The target is flavodoxin from Campylobacter: MSKILVSYATKGGDTKEVAEFIADILKADVIEAKNLNENDLNSHDGFIFAASTHGDGQIFANFDDKLGLLNQTDFNGRKVALVGVGNQERHGNDFCSGLSAFLPVLKKAKIIGATDANGYKFNFSRSFINDKFIGLVVDFKGDSDWKSRAEKWAESLNF

The starting design is an 83-residue minibinder: VSEYIEKILEMTRDQAKELAEKYGIDIEKILKLAKKMAKKAKHGKEKADNWFALIVMSSAQNKVAKGEVDKKELKEDFDKFFQ

Structure prediction before any mutation:
Amino acid sequence: MSKILVSYATKGGDTKEVAEFIADILKADVIEAKNLNENDLNSHDGFIFAASTHGDGQIFANFDDKLGLLNQTDFNGRKVALVGVGNQERHGNDFCSGLSAFLPVLKKAKIIGATDANGYKFNFSRSFINDKFIGLVVDFKGDSDWKSRAEKWAESLNF
Amino acid sequence: VSEYIEKILEMTRDQAKELAEKYGIDIEKILKLAKKMAKKAKHGKEKADNWFALIVMSSAQNKVAKGEVDKKELKEDFDKFFQ
């Protein structure tokens, strides 16, 4: 059985709630990104990184400080899934764009869990590449069905 | 998705600029953001090209989704960089 780590950065608690829900389904370990360290990254077989978008479509604050740690990590073919939490009505011009910031630092990782737009109405997202989001995206306040979507997504992951 | 992203991250700055110019993507704004991201990731300034290429391609893909850019044409332009 693969040992999975869910790491999340949250400002208002929405991303924490999504991350903990997914971790419970996968029976994964969970850690807030501000506490993420090299030993955590070297002791797990697969990863989920969950974040909201900050500022002008940039990275949320607490994962921002960990990009250097991720960049120095060789994932060696280990699978990584990404989760973005946002608000398509209020931030539809930069909906979950922060997820794309993980991509250049995930060296040798196998990115899994891309999703289609699934009826979401956003105007622009840097995380929407080649007709898919690069991971799960959750409109926490606007999508009352996000738990069902997250559960199905989590169960579909092949770590 | 992973293989596609790996190819994007191999693009040179000039290749990404070529696509940005062709498809009306704001190079100056995007390059500034790319340099900021590279600094936060402890990349050198010359490594900002990974972020720049990624942002250019995601912008182009969003234009495809809106019908502003032809999907087949973008794919042909992109694939030519790896022949």

The site includes helical target residues such as D64, N71, L103 and P104, and a loop stretch from Y120 to I134. The binder meets it mainly with helices 1, 3 and 4. All structures and outcomes here are computed, and none is confirmed by measurement. Each variant is made from the best design so far, the incumbent, and compared with it.

What happens when the binder takes I5V in helix 1 and K40R in helix 3?

Prediction: The variant is level with the starting design by the score, and neither change is kept. V5 touches target L103 as isoleucine does. R40 preserves the salt bridge to target D64 and also reaches F60. Both changes conserve side-chain character, which may be why little shifts.

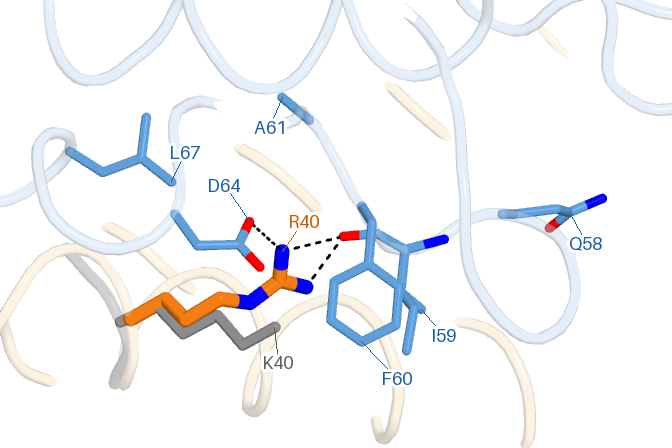
K40R near target F60, D64 and L67, with the old side chain gray, the new one orange and target residues blue. Here and below, any dashes link polar atoms that lie close in one sampled model; the text follows the consensus of the predictions, so the two can differ.

How does the binder fare with K42T in a loop and K66H in helix 4?

Prediction: Expected binding is about the same, so the incumbent stays. T42 gives up lysine's contact with target G68 and only grazes N71. H66 still rests against target N123, but its hydrogen bond moves from that residue's backbone to the backbone of F122, apparently an exchange of like for like.

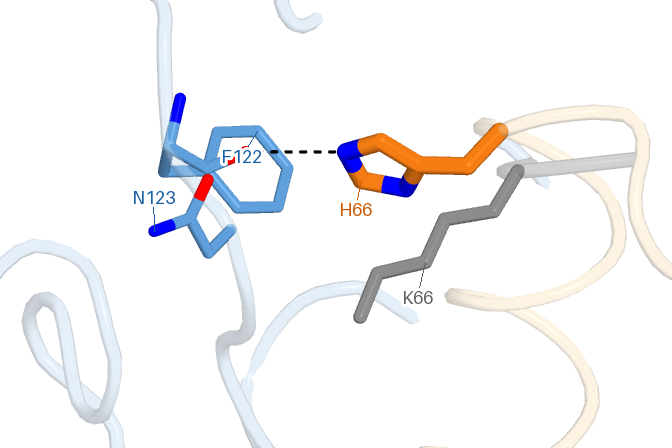
K66H beside target F122 and N123.

What does V1M do at the binder's N-terminus?

Prediction: It is expected to help, and the variant becomes the incumbent. Valine contacts target A114, whereas methionine contacts both A114 and I134. The longer, flexible side chain probably covers nonpolar surface that valine cannot reach.

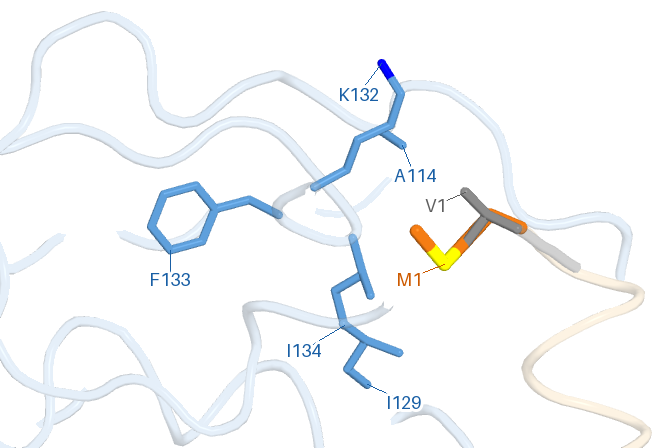
V1M among target A114, I129 and I134.

What follows from I8Y in helix 1 together with H43M in the loop after helix 3?

Prediction: The score is essentially unmoved, and both changes are dropped. Where I8 only brushes target I129, Y8 lies against it and hydrogen-bonds to N130. M43 stays beside target N71 but loses histidine's hydrogen bond, and binder M1 loses target I134. Gains and losses may cancel.

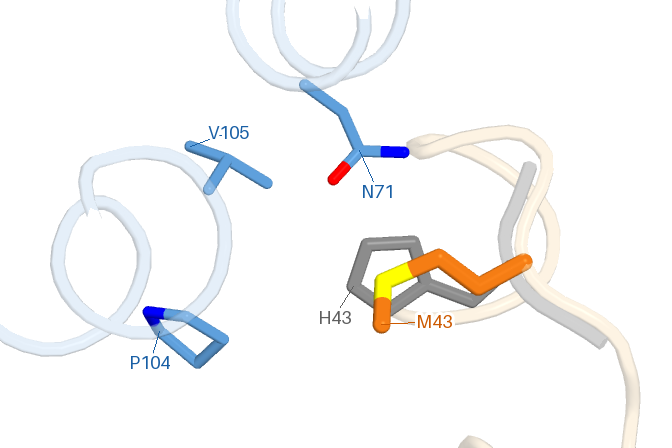
H43M with target N71, P104 and V105.

How does Y4S, in helix 1, compare with the incumbent?

Prediction: It is a poorer predicted binder, so Y4 stays. The tyrosine lies across target I129 and N130, while serine offers only a hydrogen bond to N130. Binder S2 also loses its bond to the backbone of target I111, and binder S58 loses target I129. In this variant, new polar contacts seem not to repay those losses.

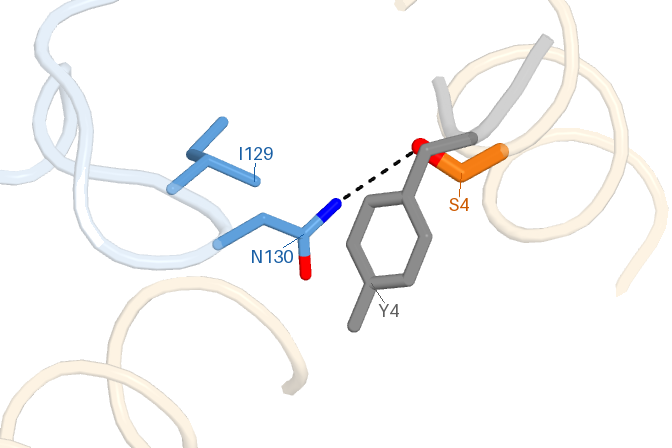
Y4S next to target I129 and N130.

What is the effect of I30N in helix 3?

Prediction: The change is predicted to stabilize the complex and is carried forward. I30 has no lasting contact with the target, and N30 only skims target R126. Elsewhere, binder N62 gains a hydrogen bond to the backbone of target F128. An amide may suit the neighborhood of an arginine better than a hydrocarbon does, but so light a contact explains little.

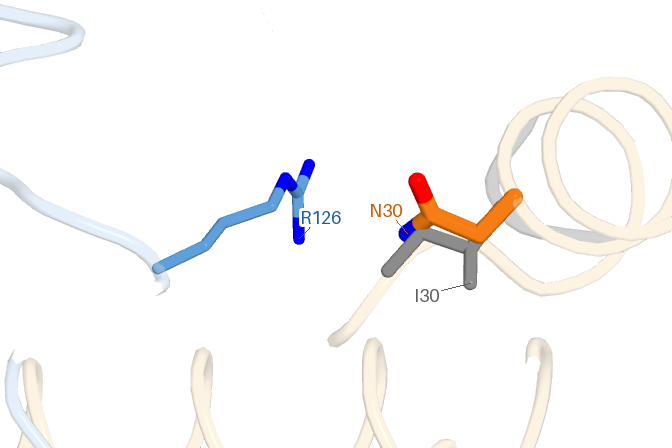
I30N near target R126.

Does K36W, also in helix 3, alter the outcome?

Prediction: Modelled binding stays much the same, and K36 is retained. The lysine has no consistent partner in the incumbent, while tryptophan settles against target Q58 and D64. Binder K40 also gains a salt bridge to target D65. The contacts do not explain why these additions bring no benefit.

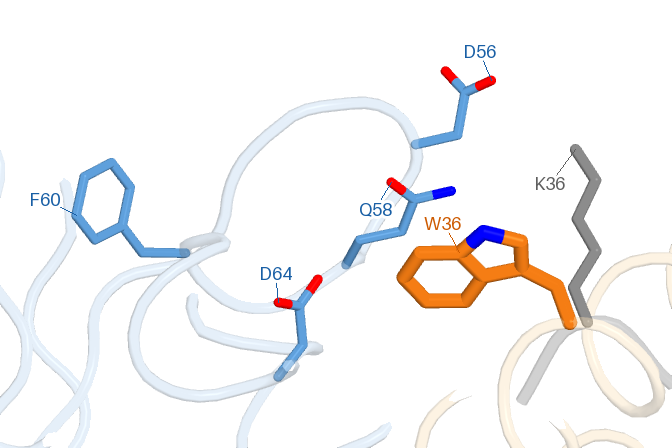
K36W with target D56, Q58, F60 and D64.

What comes of combining M1L at the N-terminus, K40N in helix 3 and W51I in helix 4?

Prediction: The variant is predicted to bind more weakly and is set aside. L1 keeps the contact with target I134. N40 replaces the salt bridge to target D64 with a hydrogen bond. I51 touches only target P104, where tryptophan spans A101, P104 and V105. The lost charge pair and the reduced coverage are both plausible causes, though neither is isolated.

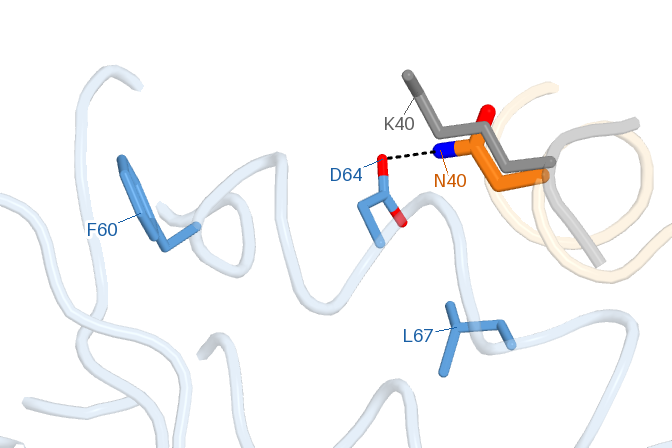
K40N beside target F60, D64 and L67.

How do W51Y and Q61S, both in helix 4, affect the design?

Prediction: This is a far better predicted binder, and both changes enter the incumbent. Y51 gives up target V105 but keeps a ring against A101 and P104 and adds a hydrogen bond to the A101 backbone. S61 preserves glutamine's contact with target I129 and its bond to the N130 backbone, and also meets F128. A new polar anchor and a closer fit may both contribute, and the credit cannot be divided.

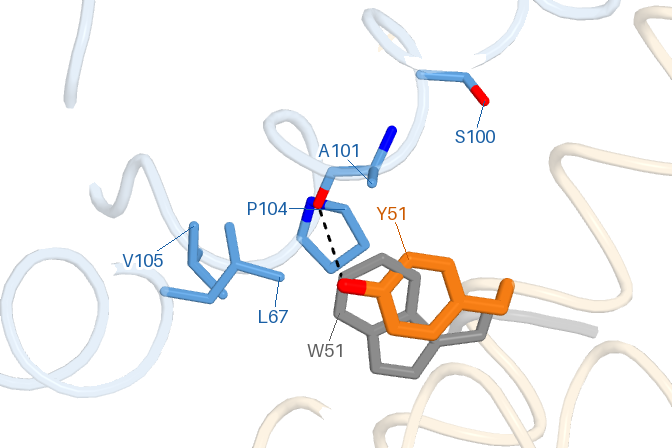
W51Y among target S100, A101, P104 and V105.

How do L9F in helix 1 and L54K in helix 4 affect it?

Prediction: The pair is expected to hurt greatly, and the incumbent stands. F9 adds target L103 to leucine's contact with P104. K54 keeps target L103 but leaves P104 and hydrogen-bonds to S100, while binder Y51 loses its bond to target A101. Placing a charge on this nonpolar patch is probably costly, although crowding by F9 could also matter.

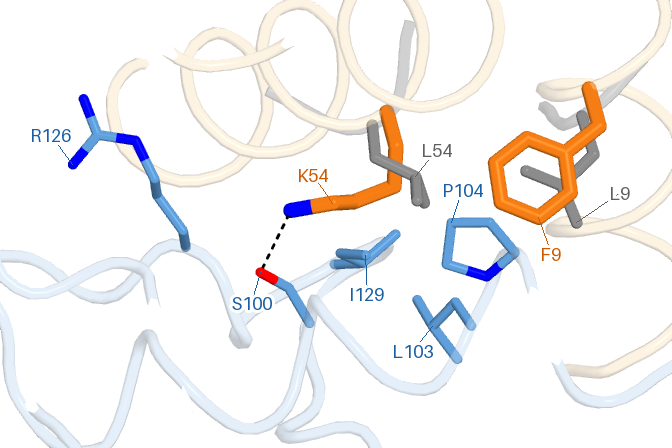
L54K and L9F around target S100, L103 and P104.

Where does a variant with Y4L in helix 1 and L33R in helix 3 rank?

Prediction: It roughly ties by the score and is not adopted. L4 keeps target N130 but loses I129. R33 forms a salt bridge with target D56, yet also presses close to the positive R126, which leucine hardly reaches. The attraction may be offset by that repulsion and the missing ring.

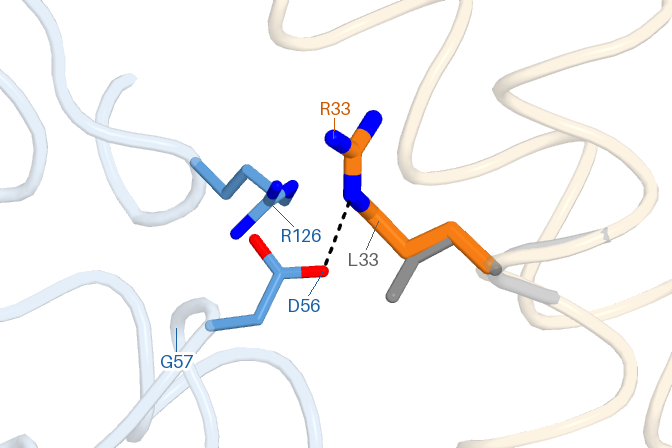
L33R with target D56, G57 and R126.

What if L33S in helix 3 is paired with K47W in helix 4?

Prediction: No clear difference in binding is expected, and neither change is kept. S33 turns a faint contact with target R126 into a hydrogen bond. W47 covers target A101 and P104 but lacks lysine's bond to the P104 backbone. Binder E46 gains a salt bridge to target K107, while binder M37 loses target I59 and A101, so the trade looks even.

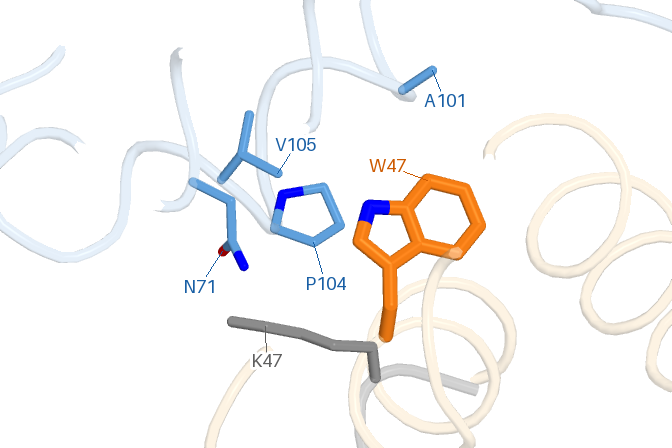
K47W near target N71, A101, P104 and V105.

What does K7Y do in helix 1?

Prediction: It is neutral by the score, so K7 remains. Neither lysine nor tyrosine makes a sustained contact with the target from this position, which probably leaves the ring with nothing to contribute.

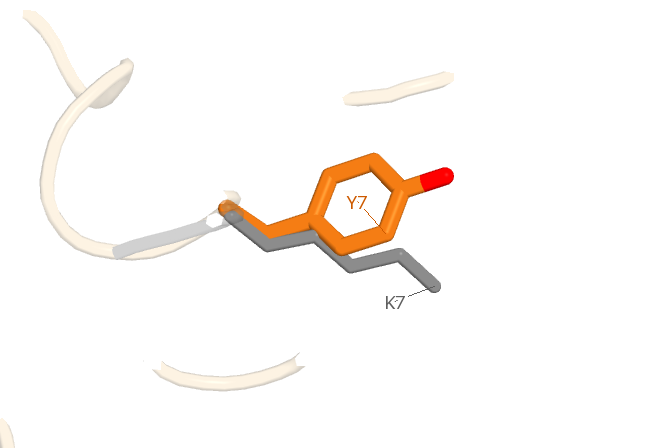
K7Y, with no target residue close enough to be drawn.

What results from making L54V, I55F and A65R together in helix 4?

Prediction: The variant is predicted to bind more tightly, and all three changes are carried forward. V54 stays on target L103 but lets go of P104. F55 lies against target I59 and R126, where isoleucine only grazes R126. R65 goes well beyond alanine's faint touch on target F128, contacting F122 and F128 and hydrogen-bonding to the backbone of Y120 and F122. Arginine suits exposed backbone carbonyls, and both larger side chains plausibly fill open space, but no change is tested alone.

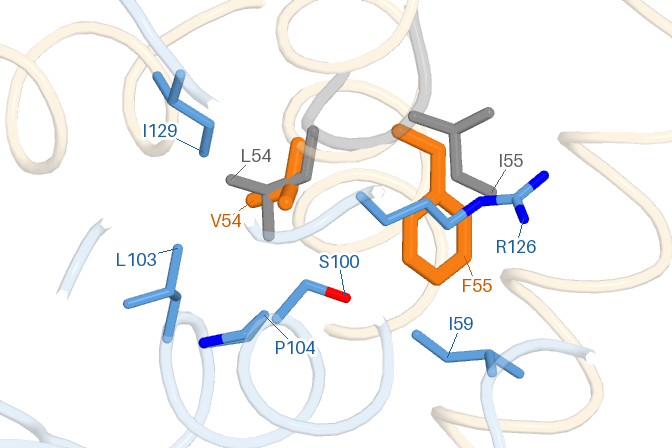
L54V and I55F with target I59, L103, P104 and R126.

How does the binder respond to Y4N in helix 1 and A41L in helix 3?

Prediction: Computed binding holds about steady, and the incumbent is unchanged. N4 retains only a slight contact with target N130. L41 exchanges a backbone hydrogen bond to target N71 for nonpolar contacts with L67 and V105. Since Y4S alone is inferior by the score, L41 may be compensating for the lost tyrosine.

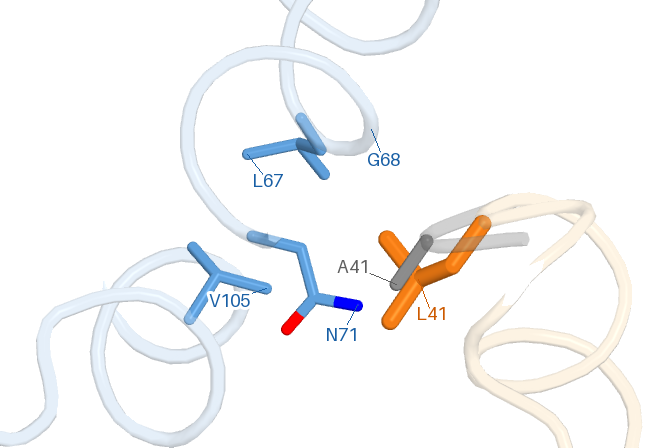
A41L among target L67, G68, N71 and V105.

What happens with Y51Q in helix 4?

Prediction: The variant is a comparable predicted binder, and Y51 stays. Glutamine keeps the contact with target P104 and, in place of tyrosine's bond to the A101 backbone, hydrogen-bonds to both the backbone and side chain of S100. This suggests that a ring is dispensable if the residue can still reach this helix and bond to it.

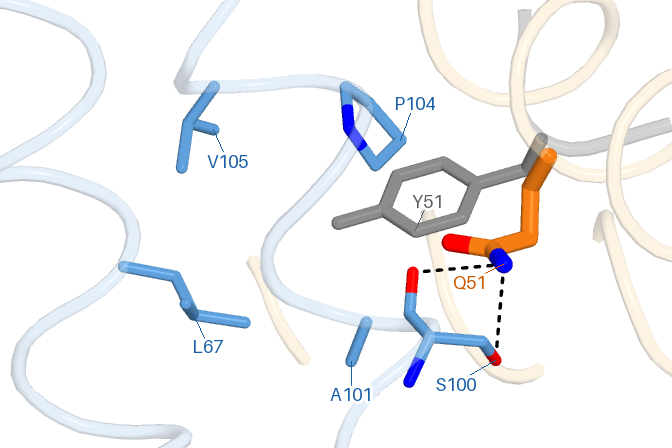
Y51Q beside target S100, A101 and P104.

What is the outcome of H43K in the loop and N50A in helix 4?

Prediction: The pair is expected neither to help nor to hurt, and it is not kept. K43 loses histidine's contact and hydrogen bond with target N71, while A50 touches target P104 as asparagine does. The bond from position 43 thus appears to matter little.

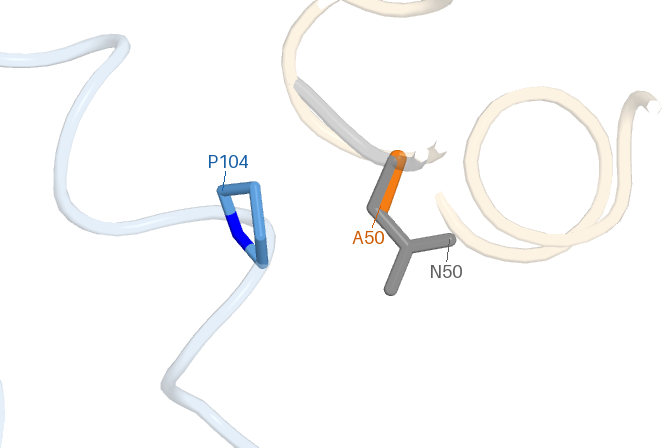
N50A next to target P104.

The best design overall carries V1M, I30N, W51Y, L54V, I55F, Q61S and A65R. It is far superior to the start by the score, and its interface is predicted with confidence.

Its sequence is: MSEYIEKILEMTRDQAKELAEKYGIDIEKNLKLAKKMAKKAKHGKEKADNYFAVFVMSSASNKVRKGEVDKKELKEDFDKFFQ

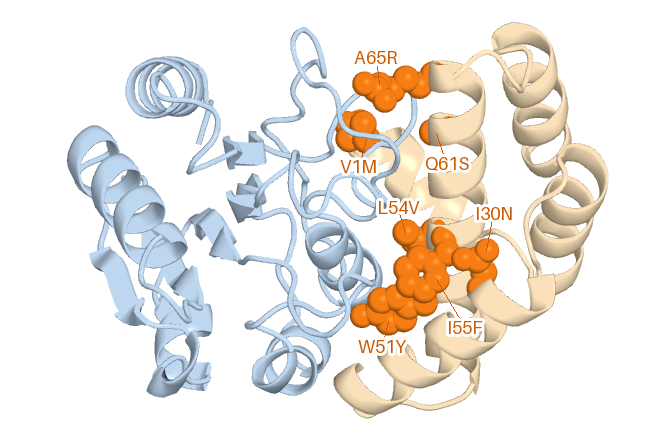
The final complex, with the target pale blue, the binder pale orange and side chains that differ from the start as orange spheres.

The predictions favor a binder whose helix 4 spans the target's nonpolar patch at L103 and P104 and its loop from Y120 to N130. At the patch, they favor a nonpolar residue at binder position 54, and at 51 a side chain such as tyrosine or glutamine that touches target P104 and hydrogen-bonds nearby. Along the loop, they favor an aromatic ring at binder position 55, a small polar residue at 61 and arginine at 65, the last two bonding to the target's backbone. Most of these preferences rest on changes made in groups.

Around that core, the favored binder has methionine at position 1, tyrosine at 4 and asparagine at 30, with lysine or arginine at 40 to pair with target D64.

The predictions argue against shrinking binder Y4 to serine on its own, against lysine at 54 combined with a bulkier residue at 9, and against losing the charge at 40 together with coverage at 51. Added contacts at binder positions 8, 33 and 36 bring no net gain in the variants tried, so more contact alone is no reason to expect tighter binding.